The binder covers a patch of arsenate reductase made from the end of a charged helix, the loop that follows it, a short stretch of strand and the target's C-terminus. Exposed backbone lies among acidic and basic side chains here, and the 72-residue minibinder lays two helices across it. Nothing below comes from experimental measurement: the structures and the binding effects are all computational predictions.

Target sequence: MEIWINPACSKCRGAISLLDAEGAQYTVRRYLEDVPTEDEIQDVLERLGLEPWDITRTQEAVAKELDLKSWARDAGSRGRWIKALAEHPKLIQRPIITADDGTAVVARTEEAVRDALTRM

Starting binder sequence: SARERLARVARLAKKYAEIMDRKIAKASPSERERLKEMKRQQMAKYARMYERRAREVEEEEEERRRRGGGGQ

Predicted complex (target, then binder):
Amino acid sequence: MEIWINPACSKCRGAISLLDAEGAQYTVRRYLEDVPTEDEIQDVLERLGLEPWDITRTQEAVAKELDLKSWARDAGSRGRWIKALAEHPKLIQRPIITADDGTAVVARTEEAVRDALTRM
Amino acid sequence: SARERLARVARLAKKYAEIMDRKIAKASPSERERLKEMKRQQMAKYARMYERRAREVEEEEEERRRRGGGGQ
Repeated sequence: MEIWINPACSKCRGAISLLDAEGAQYTVRRYLEDVPTEDEIQDVLERLGLEPWDITRTQEAVAKELDLKSWARDAGSRGRWIKALAEHPKLIQRPIITADDGTAVVARTEEAVRDALTRM
Repeated sequence: SARERLARVARLAKKYAEIMDRKIAKASPSERERLKEMKRQQMAKYARMYERRAREVEEEEEERRRRGGGGQ
């Protein structure tokens, strides 16, 4: 189990607290410092069953600077979105847990964290 | 390629379903219903992704036909 976190995010701290309380073994990736590559982002999106725009934090200043609202959300644009996430990792929604079964979940609620635990 | 991505989605979905089915088989009755609902929701995500990737394979094949349709 790997968790992508921003320590400043309360949802990330909440997810870690729950994993610790349940005795889960996991590794931490501070994705703002250890920035995921485009390939890693694509891999995580497949494990999530989601598209890049589904995990983009559009309220970030950089999202407005790039005018992400105007970007197409289709197969032809997917690469452009993934590149934006890799270049501006603040855009990536967090936390993301990649479970041992090879799937992933965006774990922003207690229910979502417990879902990830069932995938161990 | 789109075809490779389609295959990856299928493998992920199959692996997940197998693991969840084993967990459901071992679960207490109360946990079993919760695990089935979790499985249903995640499989729906993979089904939607599979459908999108399948359309991309078709679109790539149609684009190849248009580009190669002139013949040499």

In the starting model, the binder's first helix runs from the target's Asp43 and Glu46, past Asp101 and Thr103, to Thr118. The second helix crosses the target's Leu48 to Glu51 loop and reaches Arg78. Each mutant is compared with the baseline, the best design so far, which at first is the starting binder.

The first mutant has isoleucine in place of Lys23 on the first helix, with glutamate in place of Met38 and phenylalanine in place of Tyr46 on the second. It is predicted to bind the target far worse. In the baseline, Lys23 hydrogen-bonds to the backbone of the target's Thr118 and Met120, Met38 rests against Asp115 and Thr118, and Tyr46 hydrogen-bonds to the backbone of Arg47. The replacements remove those side-chain donors and put a negative charge near Asp115. The mutant has no reliable placement on the target, and no one replacement can be singled out.

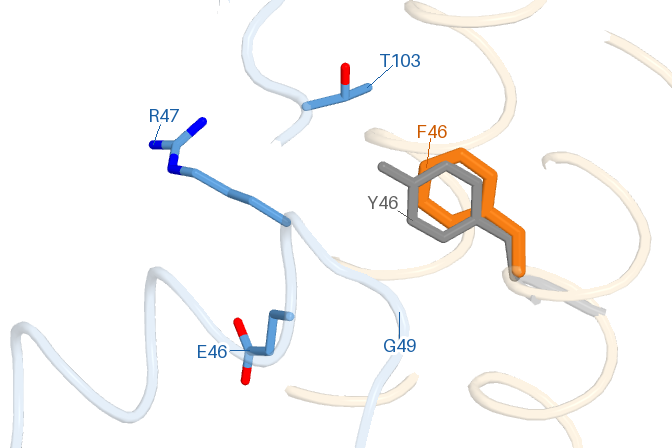
Phenylalanine in place of Tyr46, overlaid on the baseline pose near Glu46, Arg47, Gly49 and Thr103, with the old side chain gray, the new one orange and target residues blue. The close-ups each come from a single predicted structure, whose polar contacts are dashed; some don't hold up in repeat predictions, and the text doesn't count them.

Introduced into the binder's first helix, glutamine in place of Tyr16 gives a predicted affinity that is badly compromised. The tyrosine lies against the target's Thr103 and Arg119, whereas the mutant finds no dependable pose. A flexible, polar amide is probably a poor substitute for the ring's broad, mostly nonpolar surface.

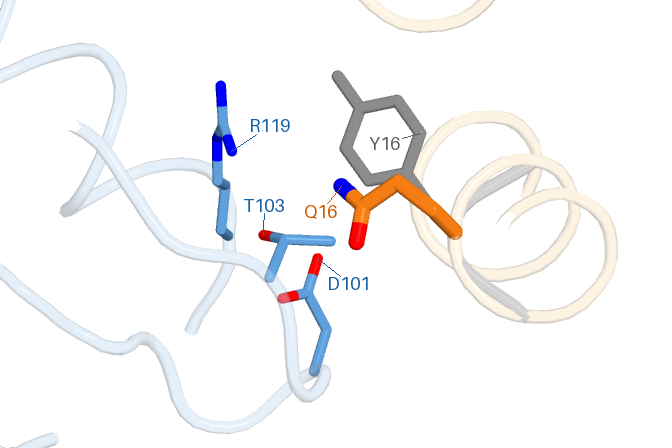
Glutamine in place of Tyr16, overlaid on the baseline pose beside the target's Asp101, Thr103 and Arg119.

With glutamate in place of Lys15 on the first helix, and lysine in place of Gln42 and glycine in place of Lys45 on the second, the binder's modelled grip loosens greatly. Originally, Lys15 touches the target's Asp101, Gln42 hydrogen-bonds to Arg119 and the backbone of Leu48, and Lys45 grazes Leu48 and Gly49. The new contacts cannot be read with confidence. Acid near Asp101, positive charge near Arg119 and a helix-weakening glycine could each contribute.

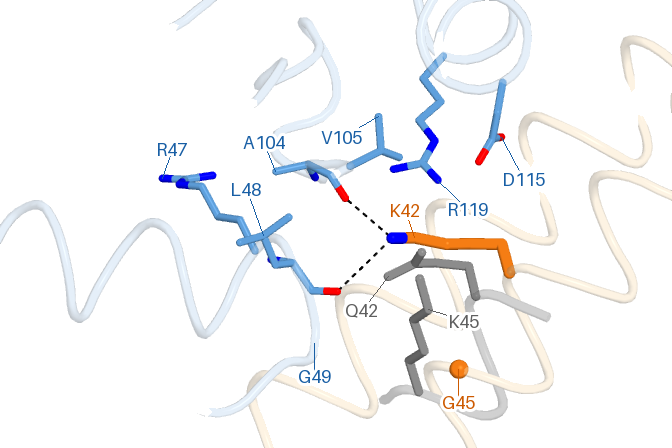
Lysine in place of Gln42 and glycine in place of Lys45, near the target's Leu48, Gly49, Asp115 and Arg119.

There is reason to expect that glutamate in place of the binder's Gln42, on its own, makes binding much weaker. No convincing complex emerges, although the two side chains are nearly the same shape. Glutamine can both donate and accept hydrogen bonds, which suits a position between the target's Leu48 backbone and Arg119. Charged glutamate only accepts, and any attraction to the arginine apparently fails to compensate.

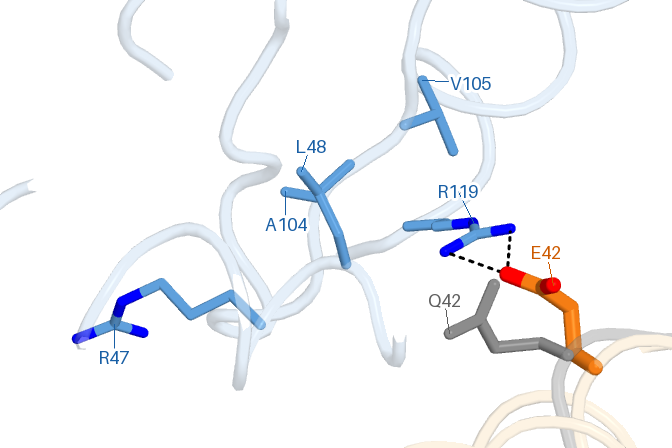
Glutamate in place of Gln42, with the target's Arg47, Leu48 and Arg119 nearby.

Were the binder to take on tryptophan in place of Leu12, the predicted result would be a large loss of binding. This first-helix leucine nestles against the target's Glu46 and Arg47, whose side chains offer nonpolar stems beneath their charged tips. The mutant cannot be positioned reliably, perhaps because the bulky indole does not fit there.

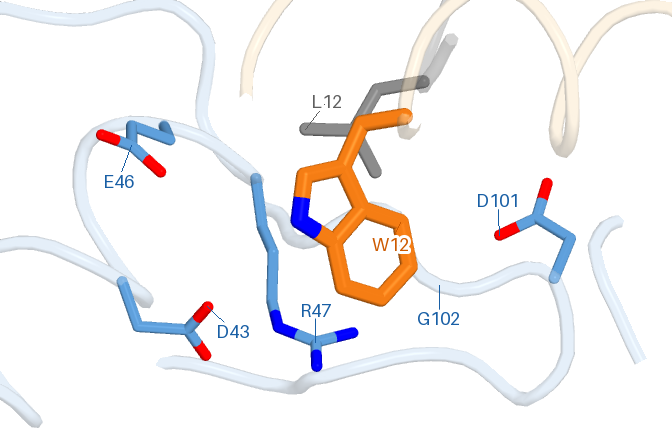
Tryptophan in place of Leu12, near the target's Glu46, Arg47 and Gly102.

Against the target, the form with tryptophan in place of the binder's Gln42 is predicted to perform far worse than the baseline. Its pose is uncertain, and a large ring is unlikely to reproduce the amide's bonds to the target's Leu48 and Arg119. Taken with the glutamate result, this suggests that both size and hydrogen-bonding pattern matter.

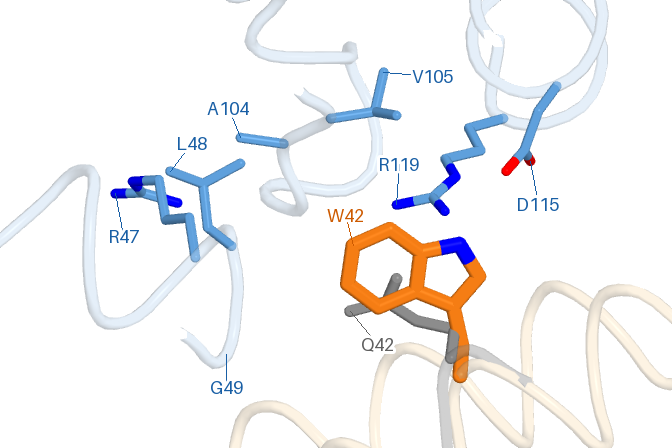
Tryptophan in place of Gln42, overlaid on the baseline pose among the target's Leu48, Asp115 and Arg119.

So here's the deal with leucine in place of Tyr16: the mutant is predicted to bind about the same. Leucine only brushes the target's Thr103 and Arg119, but the binder's Ile19 shifts its contact from Asp101 to Arg119, perhaps compensating. Elsewhere, the binder's Met38 loses touch with Asp115, and its Arg53 loses a salt bridge to Glu51. Since leucine is tolerated and glutamine is not, nonpolar character may matter more than the ring itself. The baseline keeps tyrosine.

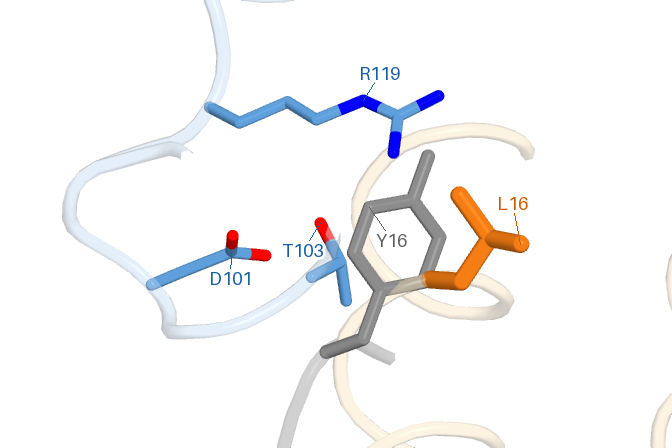
Leucine in place of Tyr16, beside the target's Asp101, Thr103 and Arg119.

Histidine in place of Lys45, introduced alone into the second helix, leaves the computed affinity severely compromised. The lysine makes only glancing contact with the target's Leu48 and Gly49, yet the mutant has no trustworthy pose. The contacts do not explain so large an effect.

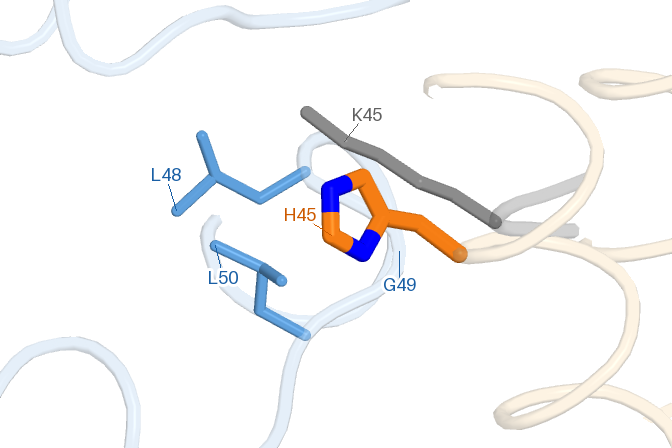
Histidine in place of Lys45, next to the target's Leu48, Gly49 and Leu50.

The modelled grip of the mutant with tyrosine in place of Lys23 tightens. Lysine's hydrogen bonds to the backbone of the target's Thr118 and Met120 disappear, while tyrosine keeps the contact with Thr118. A fairly rigid ring may cover that threonine with less loss of freedom than a flexible lysine, though the contacts alone do not show why the trade pays. This mutant becomes the baseline.

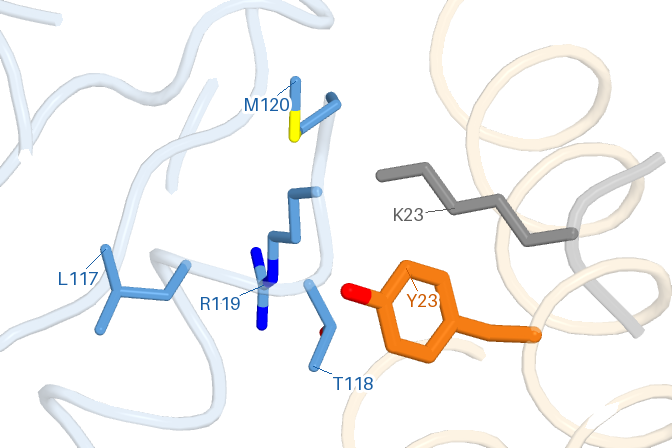
Tyrosine in place of Lys23, near the target's Thr118, Arg119 and Met120.

With Tyr23 now present, there is reason to expect that glutamine in place of Tyr16 makes binding far weaker. The ring's contact with the target's Thr103 and Arg119 again gives way to an undetermined pose, so the gain at binder position 23 does not rescue this replacement.

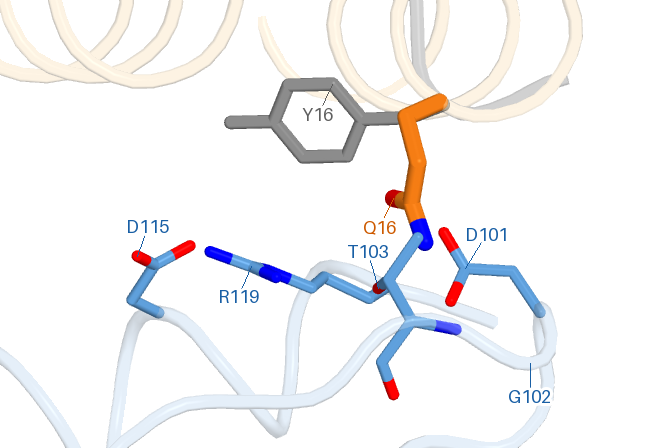
Glutamine in place of Tyr16, overlaid on the baseline pose near the target's Gly102, Thr103 and Arg119.

Were the binder to adopt isoleucine in place of Leu12, the computed result would be an improvement in binding. In the current baseline, leucine sits against the target's Arg47 and Gly102, while isoleucine meets Glu46 and Arg47. The two are equal in size, but isoleucine branches closer to the backbone, which may fit this end of the target's helix more snugly. Together with the tryptophan result, that points to a compact nonpolar residue. Ile12 joins Tyr23 in the baseline.

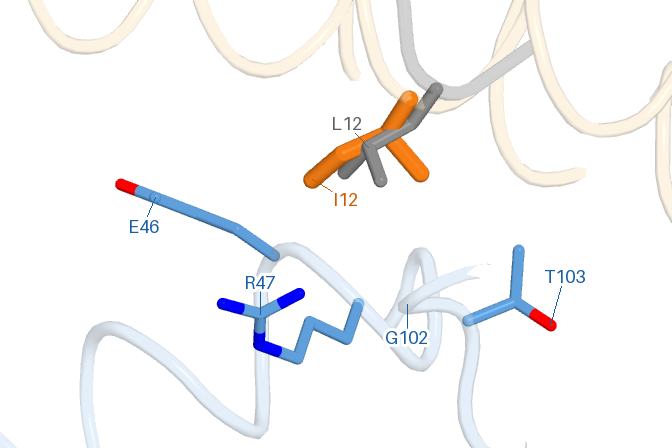
Isoleucine in place of Leu12, beside the target's Glu46, Arg47 and Gly102.

The next mutant carries asparagine in place of Lys15, histidine in place of Tyr23 and histidine in place of Gly71, and is predicted to perform better than the baseline. Where lysine simply touched the target's Asp101, Asn15 hydrogen-bonds to its backbone. His23 keeps a ring against Thr118 and adds a hydrogen bond to that residue's backbone, combining features of the earlier tyrosine and lysine. Binder position 71, near the C-terminus, makes no lasting contact either way. This mutant cannot apportion the credit, and all three replacements are carried forward.

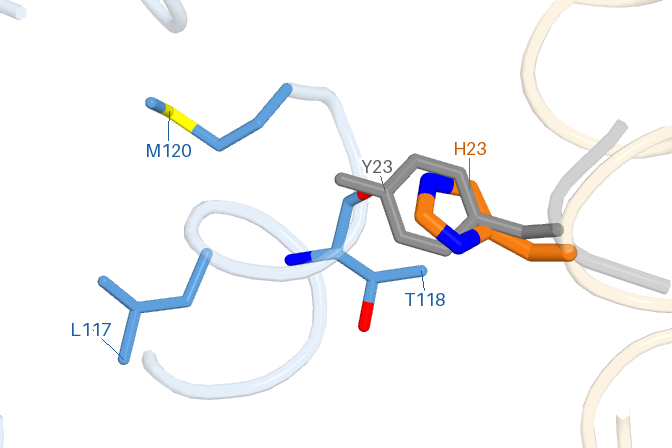
Histidine in place of Tyr23, near the target's Leu117, Thr118 and Met120.

Here's the deal with glutamine in place of Tyr16 on this updated baseline: it is predicted to bind far worse. Once more, no credible pose survives the loss of the ring that covers the target's Thr103 and Arg119. The same result in three backgrounds suggests that the preference belongs to the position itself.

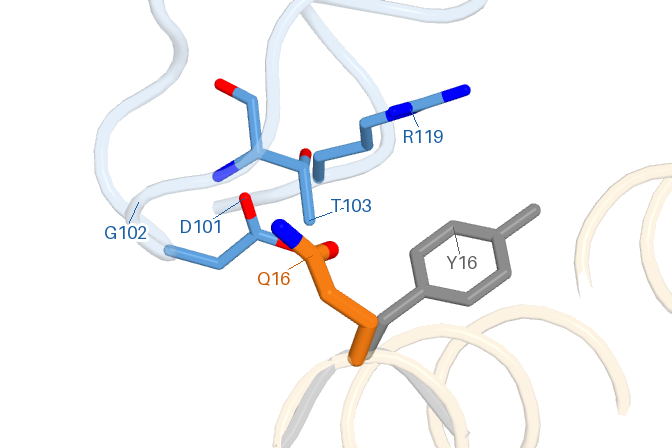
Glutamine in place of Tyr16, overlaid on the baseline pose by the target's Asp101, Thr103 and Arg119.

Introduced far along the binder's second helix, arginine in place of Glu62 gives a predicted affinity that is essentially conserved. Neither side chain makes steady contact with the target, which probably explains why reversing the charge matters so little. Glu62 stays.

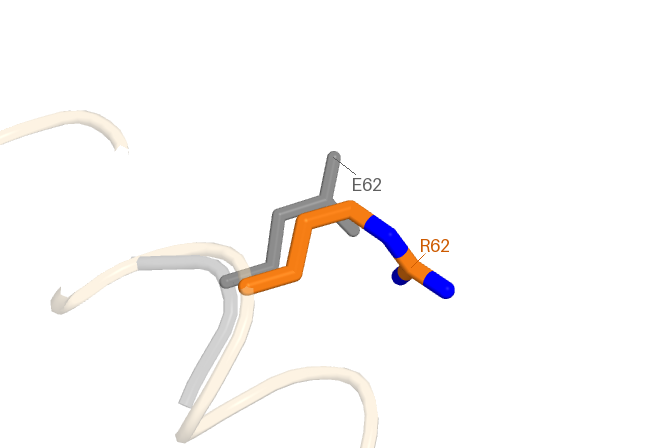
Arginine in place of Glu62, with no target residue close enough to be drawn.

When the current baseline takes tryptophan in place of Gln42, its modelled grip loosens sharply. The binder's glutamine now lies against the target's Arg119 as well as hydrogen-bonding to it and to the Leu48 backbone. The mutant again lacks a reliable pose, consistent with a close polar fit that cannot accommodate an indole.

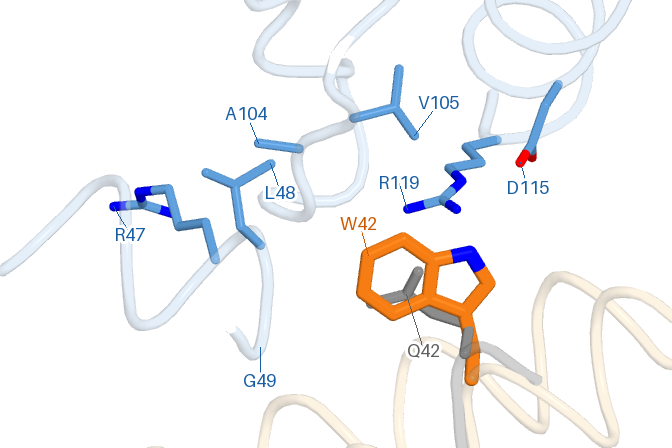
Tryptophan in place of Gln42, overlaid on the baseline pose near the target's Leu48, Gly49 and Arg119.

There is reason to expect that restoring lysine in place of Asn15 makes binding neither stronger nor weaker. The hydrogen bond to the backbone of the target's Asp101 reverts to a simple contact, at no evident cost. The earlier gain from three replacements therefore probably owes little to Asn15. His23 is the likelier source, though it is never separated from His71. The baseline keeps asparagine.

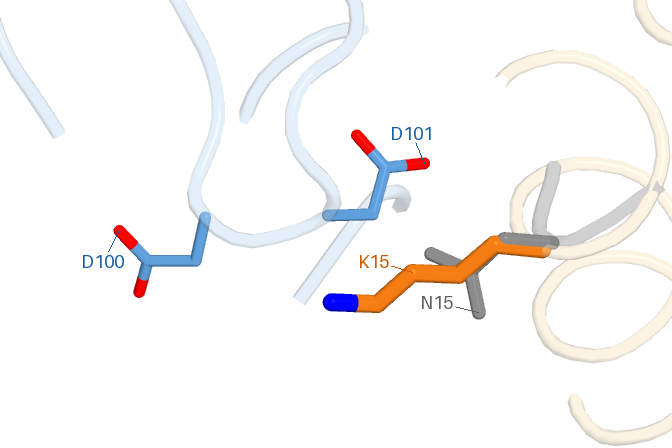
Lysine in place of Asn15, beside the target's Asp100 and Asp101.

The best design overall thus differs from the start by Ile12, Asn15, His23 and His71. It has a confidently modelled interface and is predicted to bind far better than the starting binder.

Final binder sequence: SARERLARVARIAKNYAEIMDRHIAKASPSERERLKEMKRQQMAKYARMYERRAREVEEEEEERRRRGGGHQ

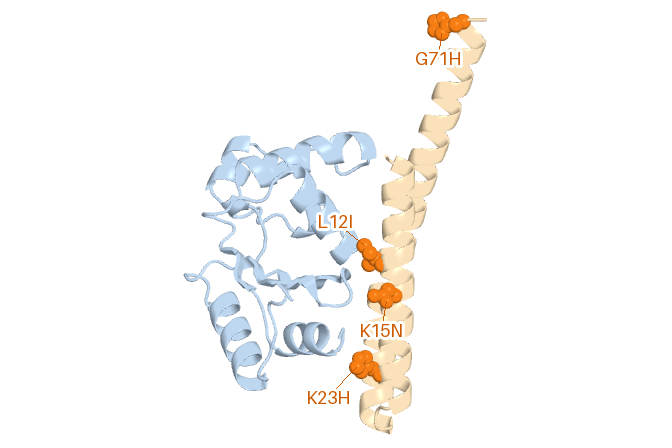
The final complex, with the target pale blue, the binder pale orange and the side chains that differ from the start shown as orange spheres.

For this target, the predictions favor a closely fitted mix of polar and nonpolar side chains. Binder position 42 wants glutamine to bridge the target's Leu48 backbone and Arg119. Position 16 wants tyrosine, or at least a nonpolar residue such as leucine, over Thr103 and Arg119. Position 12 does best with isoleucine against Glu46 and Arg47, and position 23 with a ring against Thr118, plausibly one that also hydrogen-bonds to the backbone. Position 15 accepts asparagine or lysine, and position 62 either charge.

Around these, the final model has the binder's Tyr46 and Met49 covering the target's Gly49 region. Salt bridges join the binder's Arg5 and Arg8 to Asp43 and Glu46, its Arg52 and Arg53 to Glu51, and its Glu56 to Arg78, although none of these binder residues is tested individually. The predictions argue against tryptophan at binder positions 12 and 42, glutamate at 42, glutamine at 16 and histidine at 45.